# Reviewing a minibinder for ribosomal RNA small subunit methyltransferase G

The starting design is a 63-residue, three-helix minibinder set against ribosomal RNA small subunit methyltransferase G from Alphaproteobacteria.

Target: MSGLRAHVAVLGRWRRKMNLVAAKSFEDVWRRHVLDSAQLAALIPPAAENIVDMGSGAGFPGLVLAAVIPARVTLIESNGRKCAFLRRAAREMGVKVEIIHGRIENVANPEACLADAVTARALAPLDRLLALAGPLLRGGGKGPGFCLFAKGKTWQEELTLARKHWKLSVTPIPSFSDHAGMVLKVENFEHR

Starting binder: MRREDRRLARRFRRLLRRGDFKRFARRIVRVFGNDDDYARYFYRVMRRLVREFLRELDELERE

Modelled complex:
Amino acid sequence: MSGLRAHVAVLGRWRRKMNLVAAKSFEDVWRRHVLDSAQLAALIPPAAENIVDMGSGAGFPGLVLAAVIPARVTLIESNGRKCAFLRRAAREMGVKVEIIHGRIENVANPEACLADAVTARALAPLDRLLALAGPLLRGGGKGPGFCLFAKGKTWQEELTLARKHWKLSVTPIPSFSDHAGMVLKVENFEHR
Amino acid sequence: MRREDRRLARRFRRLLRRGDFKRFARRIVRVFGNDDDYARYFYRVMRRLVREFLRELDELERE
């Protein structure tokens, strides 16, 4: 938990020079970002060894998960300045993470990324998230690896659109941090 | 802090302290169905996290 305070502190300093989080959301950072991220830990089984966070940005959920679960966490971020932030925040938090500076579709290495879980928040519509996550997952989307996607109030519309191109199993889990939020646990997905 | 933000902070503290977590936990049990072991694991992890966040909120208010 002390690592999470360090994350918030570094974020508070760096957000003045970078668009890491909305200024209004930082006024409620512990709920809107930290708890919103940490609740995913309850959905990751203790046997999970490898987590990959797509489009990590300011480190939500990836850095938070690295601080609260023992799994190895890999953060994928295409923006170099955001990667510099993530490296500084990880150092100040005292967490070990791998940070991959690059586009998600260019990073897929089966031996390097065989994720037990892939996470994303505020990155892309569900249809695109599934295409990006499949190559990163143990089992390629057909299990046992799964996805945890944090979504807002439009999640049902996104799911309807994704089902046009994907056969998938979804468990929508209510967010504890946000009444309008939903965590989509996605398993066993395959492009039609 | 604007009026909406102050309202959200009060709601968040209530969510963490006054048993809204029990209501949330019951919703989660319905999501997982008959998997009592998984629901208990979820509840245990979430309860620990809530306690830690309450501690952090109390510390920030002393600032």

The binder's third helix lies along the target's helical surface, from W30 through A38 and A42 to L43, and its acidic end pairs with target R5. Side chains from all three helices gather around target F176, in a loop following the strand that carries I173 and P174.

Every structure and outcome here comes from computational prediction, with nothing measured in an assay. Each mutant is compared with the baseline, the best design up to that point. Residues belong to the binder unless marked as the target's.

## R to L at position 27, L to F at position 60

R27, in helix 2, rests on target P174, and L60, late in helix 3, on target W30. Per the model, the pair probably lowers affinity. The mutant has no reliable placement on the target, and either mutation could be responsible.

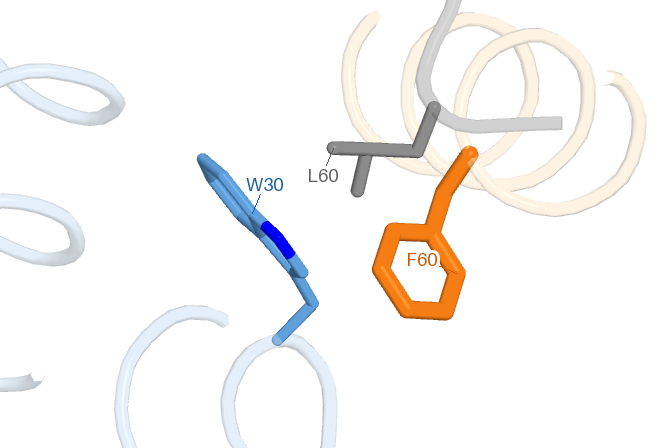
L to F at position 60 beside target W30, with the old side chain gray, the new one orange and the target's residues blue. Only one of the repeated predictions is pictured each time, with dashes for its possible hydrogen bonds; the text counts only contacts that most of the models share.

## F to A at position 53, E to D at position 56

F53 fills a nonpolar patch that includes target L4, W30, V34, L35 and A38, while E56 forms a salt bridge with target R5. If we introduce both mutations, we can expect looser binding. No dependable pose emerges. Alanine gives up most of the nonpolar surface and aspartate shortens the charge's reach, so both may contribute.

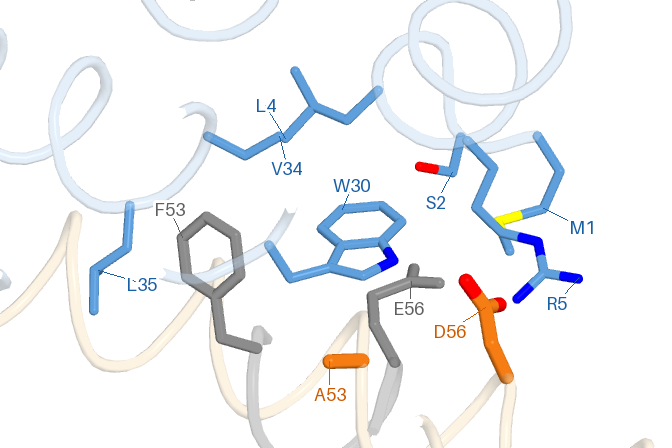
F to A at position 53 and E to D at position 56, with target L4, R5, W30 and L35.

## Y to F at position 38, F to L at position 42

In helix 3, Y38 hydrogen-bonds to the backbone of target L43, and F42 sits against target A42 and L43. With these mutations installed, the design is predicted to be an inferior binder. Its placement is uncertain. Losing the hydroxyl at 38 or the ring at 42 could explain this.

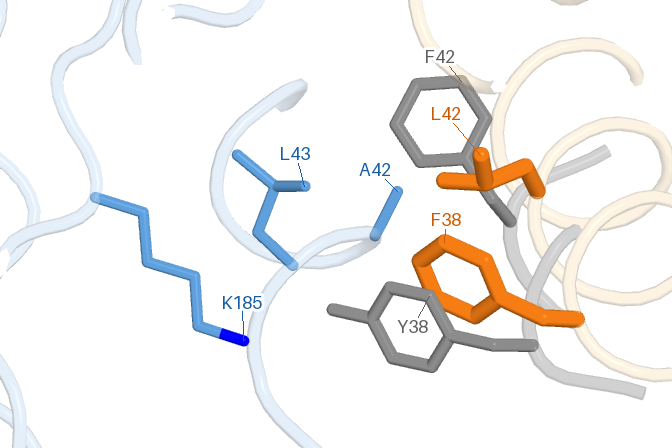
Y to F at position 38 and F to L at position 42, overlaid on the earlier pose near target A42, L43 and K185.

## L to Y at position 15, L to M at position 16

Both leucines are in helix 1, where L15 grazes target F176 and L16 packs against it. When the pair is modeled, the complex is stabilized, and this mutant becomes the baseline.

Y15 reaches target R31 and S177 and hydrogen-bonds to the backbone of target F176 and S177, while M16 keeps the old contact. E4 also gains a salt bridge with target R15, and L8 meets target F26 and V29. Tyrosine plausibly suits this loop by offering both a ring and a hydroxyl, though its effect is not separated from methionine's.

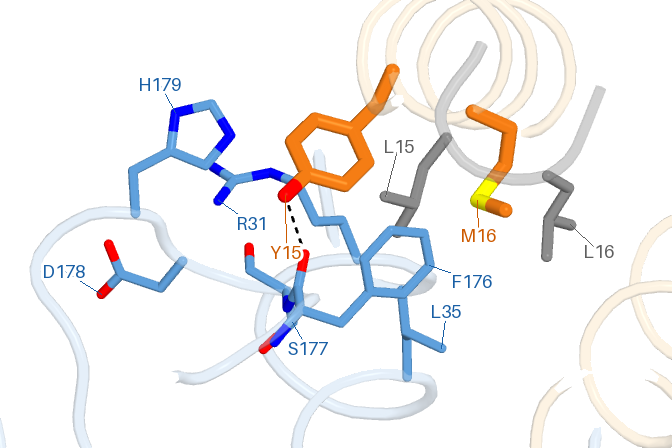
L to Y at position 15 and L to M at position 16, with the old binder overlaid on the new pose near target R31, F176 and S177.

## F to A at position 53, L to F at position 57

F53 covers target L4, V34, L35 and A38, and L57, a turn further along, touches target W30. Predicted affinity following these mutations decreases sharply, and the model cannot settle on a pose. The added ring seems not to make up for the one removed, and may itself fit badly.

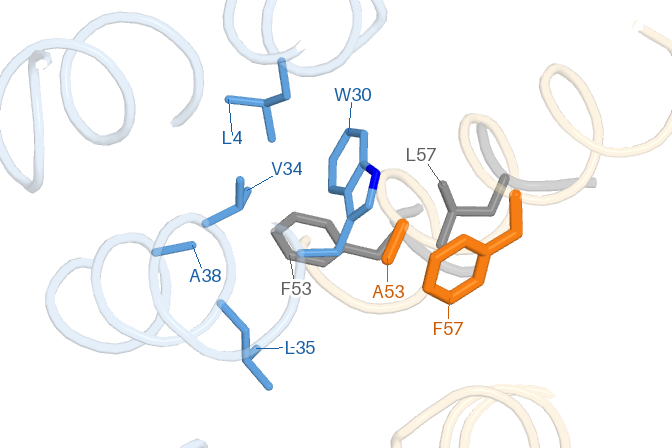
F to A at position 53 and L to F at position 57, overlaid on the earlier pose by target L4, W30, L35 and A38.

## E to R at position 52

E52, in helix 3, touches the target's first residue, M1. After this mutation, the model suggests tighter binding, and R52 joins the baseline. The arginine only brushes target A67, while F53 regains contact with target W30. Such small shifts do not clearly explain the gain.

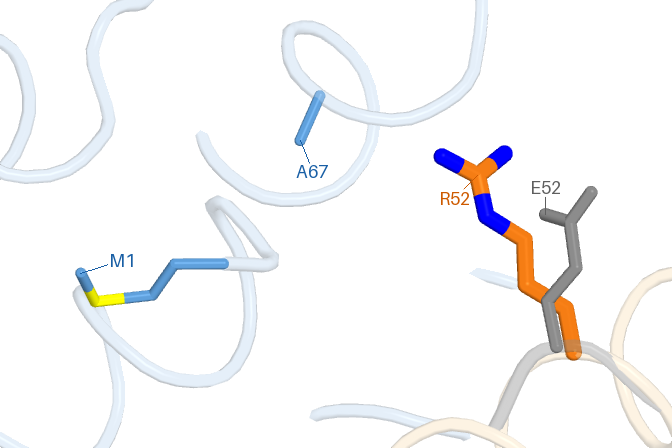
E to R at position 52, with target M1 and A67.

## L to E at position 60

In this baseline, L60 lies against target R5. Per the model, glutamate probably lowers affinity by a large margin, leaving no trustworthy pose. An acid beside an arginine looks attractive, but leucine's nonpolar contact may matter more than a possible salt bridge.

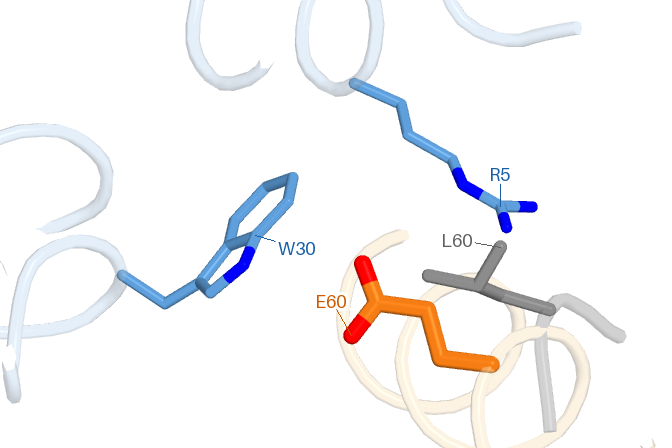
L to E at position 60, with target R5 and W30.

## R to L at position 30, L to E at position 60

R30, in helix 2, has no consistent contact with the target, and L60 rests on target R5. If we introduce both mutations, we can expect much looser binding. The placement is again unresolved. Glutamate at 60 is costly enough alone, and leucine at 30 does not rescue it.

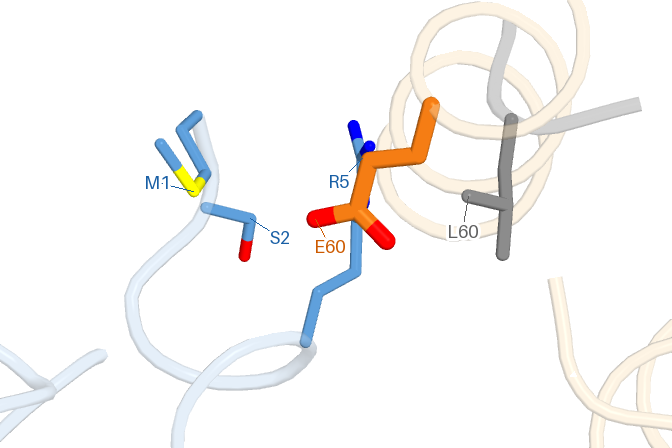
L to E at position 60, overlaid on the earlier pose near target M1, S2 and R5.

## Y to W at position 15, F to Y at 32, Y to L at 41, M to T at 46

Y15 bonds to the backbone of target F176, and F32 lightly contacts target L43 and I173. Y41 lies on target P46, and M46 spans target Q39, A42 and F176. With all four mutations installed, the design is predicted to be a far inferior binder. It lacks a credible pose, and with several anchors disturbed together, none can be singled out.

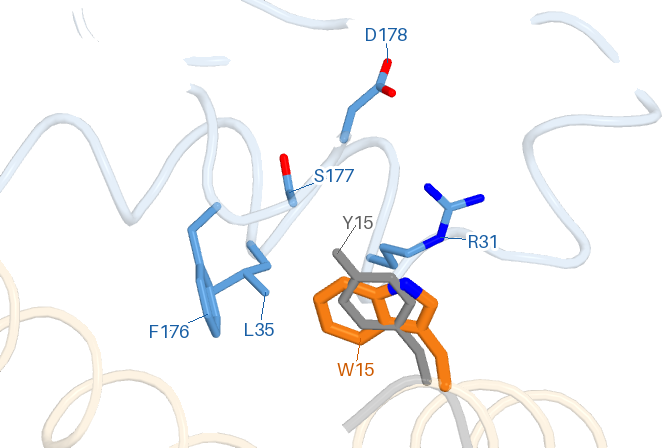
Y to W at position 15, with target R31, L35, F176 and S177.

## V to A at position 50

V50, midway along helix 3, packs against target F176. When alanine is modeled here, the complex is strongly destabilized. A50 no longer holds a contact with the target, which suggests that valine's two methyl groups help close the pocket around the target's ring.

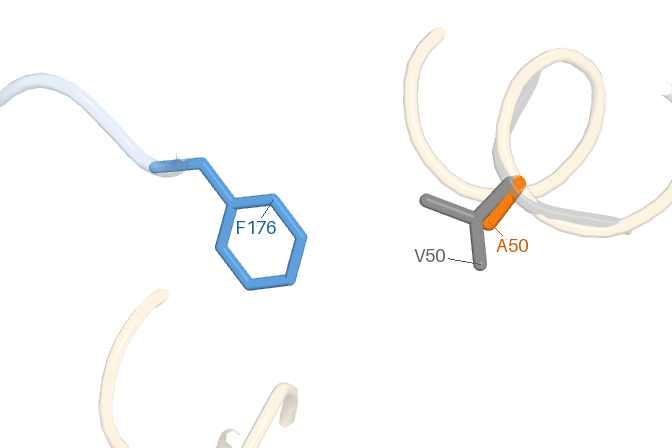
V to A at position 50, beside target F176.

## F to Y at position 42, F to V at position 53

F42 contacts target A42 and L43, and F53 covers target L4, W30, V34, L35 and A38. Predicted affinity following the pair increases, and both mutations enter the baseline.

Y42 keeps the same partners, V53 retains only target W30, and R52 gains a hydrogen bond to the backbone of target A67. A large ring at 53 is evidently dispensable in this setting. Valine may let the helix seat differently, but the credit cannot be divided between the mutations.

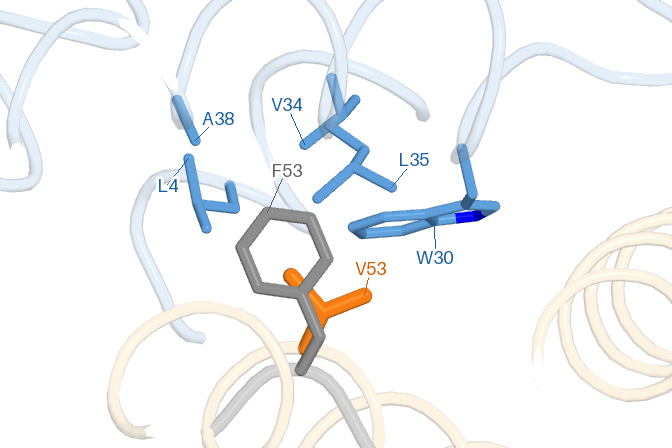
F to V at position 53, with target L4, W30, V34, L35 and A38.

## E to A at position 4, F to N at 12, D to G at 20, K to T at 22

In helix 1, E4 pairs with target R15, and F12 contacts target W30, R31 and L35. D20 and K22, in helix 2, make no lasting target contact. After these mutations, the binder is predicted to bind tighter, and all four are carried forward.

A4 now touches target D28, while N12, G20 and T22 have no stable partner on the target. R2 gains target F26 and E27, and L8 moves from target F26, E27 and V29 to W30. Repositioning of the binder's N-terminal end may underlie the gain, with no single mutation isolated.

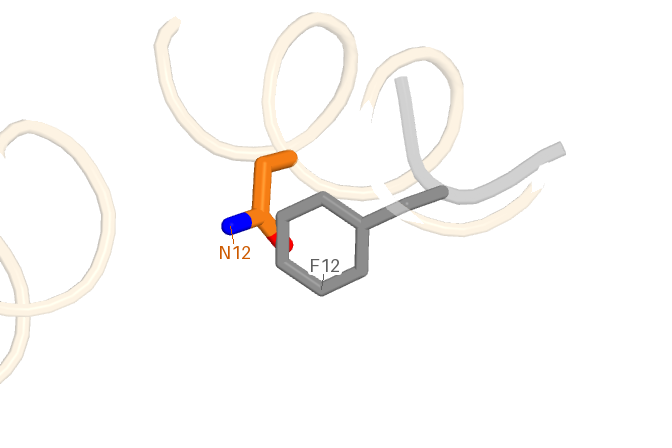
F to N at position 12, with the old binder overlaid on the new pose and no target residue near enough to draw.

## F to V at position 24, V to M at 31, Y to H at 42, M to W at 46

F24 and V31, in helix 2, touch target F176 and I173 respectively. Y42 rests on target A42 and L43, and M46 on target Q39, A42 and F176. Per the model, this set probably lowers affinity severely, and no convincing pose remains. Shrinking 24 while enlarging 46 could spoil the fit around target F176, though the other mutations may contribute.

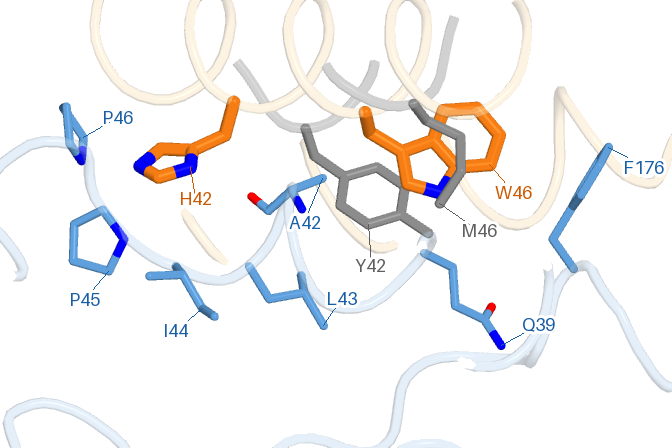
Y to H at position 42 and M to W at position 46, with target Q39, A42, L43 and F176.

## L to F at position 49, V to L at position 53

L49 fits against target A38 and V68, and V53 just reaches target W30 and L35. If we introduce both mutations, we can expect far looser binding. The model finds no secure placement. Enlarging two neighbors on one helix face may cause crowding, although 53 has accommodated phenylalanine before.

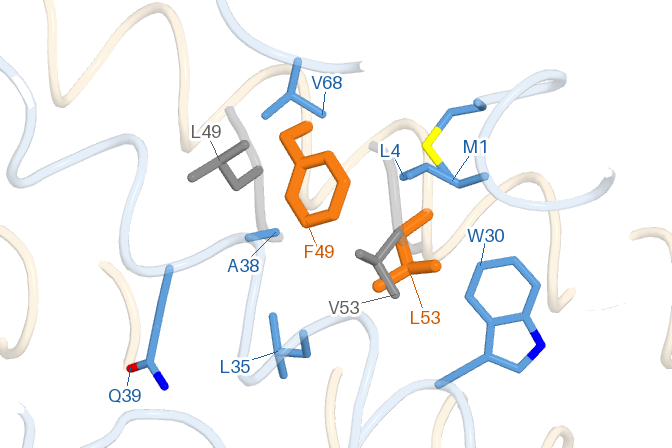
L to F at position 49 and V to L at position 53, with target W30, L35, A38 and V68.

## R to W at position 27, Y to M at position 38

R27 lies on target P174, and Y38 now hydrogen-bonds to target K185. With these mutations installed, the design is predicted to be a much poorer binder.

W27 keeps the proline contact, but M38 loses its hold on the target. R2 and A4 also disengage, while E59 gains a salt bridge with target R5. The missing tyrosine hydroxyl is a plausible cause, though tryptophan is not cleared.

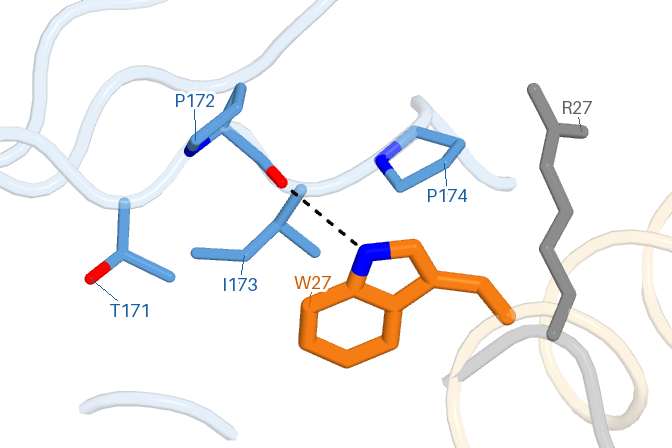
R to W at position 27, with target T171 through P174.

## M to L at position 46

M46 bridges target Q39, A42 and F176. When leucine is modeled in its place, the complex is greatly destabilized.

L46 keeps target Q39 and F176 but misses A42. Hydrogen bonds from R11 to the backbone of target F176 and from Y38 to target K185 also disappear. Methionine's long, unbranched chain probably fits this junction in a way a branched one cannot.

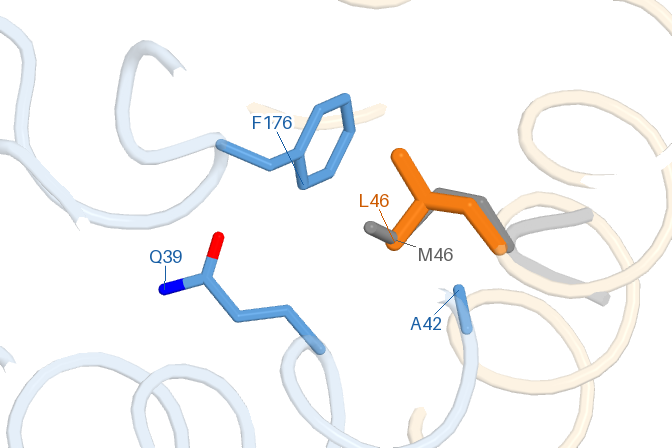
M to L at position 46, with target Q39, A42 and F176.

## R to T at position 2, E to Q at position 59

R2, ahead of helix 1, contacts target F26 and E27, and E59 leans on target R5. Predicted affinity following the pair is roughly maintained, and the baseline stays unchanged. T2 touches target E27 and hydrogen-bonds to its backbone, while Q59 keeps the contact with target R5. Neither peripheral charge appears essential.

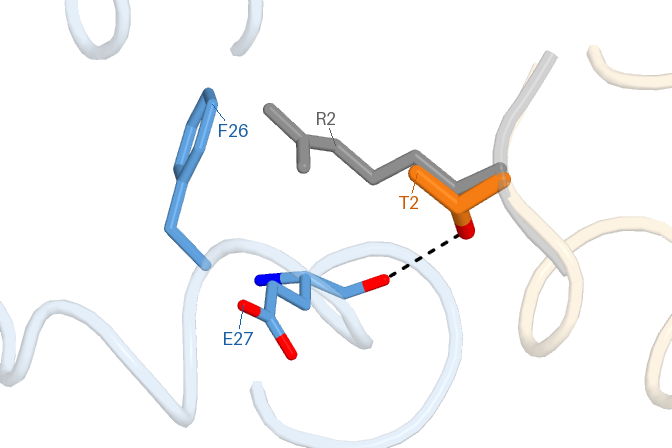
R to T at position 2, with target F26 and E27.

## Y to F at position 41, L to K at position 60

Y41 hydrogen-bonds to the backbone of target I44 and rests on target P46, while L60 contacts target R5 and W30. After these mutations, the model suggests much looser binding.

The pose shifts, taking F41 to target V68 and K60 to the backbone of target E27. N12, Y15 and M16 gain contacts as R2 and A4 lose theirs. Removing the hydroxyl or placing a positive charge near target R5 could each upset the original seating.

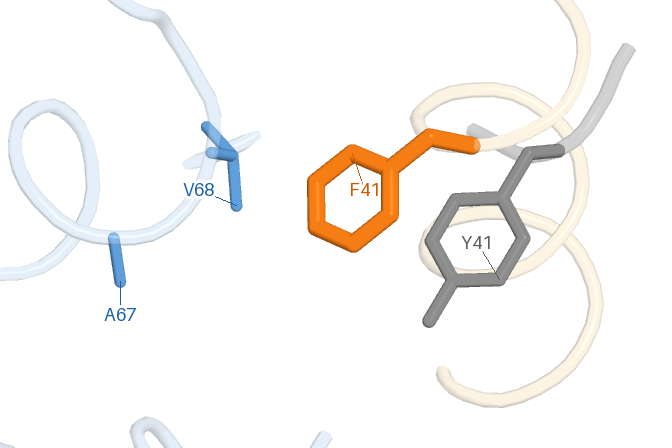
Y to F at position 41, with the old binder overlaid on the new pose near target A67 and V68.

## The resulting design

The best design overall carries A4, N12, Y15, M16, G20, T22, Y42, R52 and V53. It is predicted to bind far better than the start, with a confidently modeled interface.

Final binder: MRRADRRLARRNRRYMRRGGFTRFARRIVRVFGNDDDYARYYYRVMRRLVRRVLRELDELERE

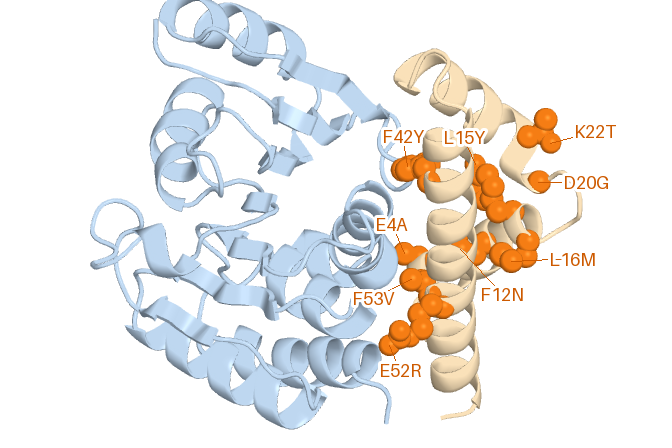
The final complex, with the target pale blue, the binder pale orange and side chains that differ from the start as orange spheres.

## What this target wants

The predictions favor a close-fitting, largely nonpolar enclosure for target F176, built from Y15, F21, F24, M46 and V50, with R11 bonding to the target backbone. Single mutations give the firmest evidence: methionine is preferred over leucine at 46, and valine over alanine at 50.

Along helix 3, they favor tyrosines at 38 and 41 to hydrogen-bond with target K185 and the I44 backbone, and an aromatic ring at 42 over target A42 and L43, although these preferences rest on combined mutations. Arginine outperforms glutamate at 52. Around target R5 and W30, the favored arrangement is E56 for the salt bridge, with leucines at 57 and 60 for packing.

The predictions argue against charge at 60, alanine at 53 in the pairings tried, and enlarging 49 and 53 together. Valine can serve at 53, and positions 2, 4, 12, 20, 22 and 59 appear to leave the most room for variation.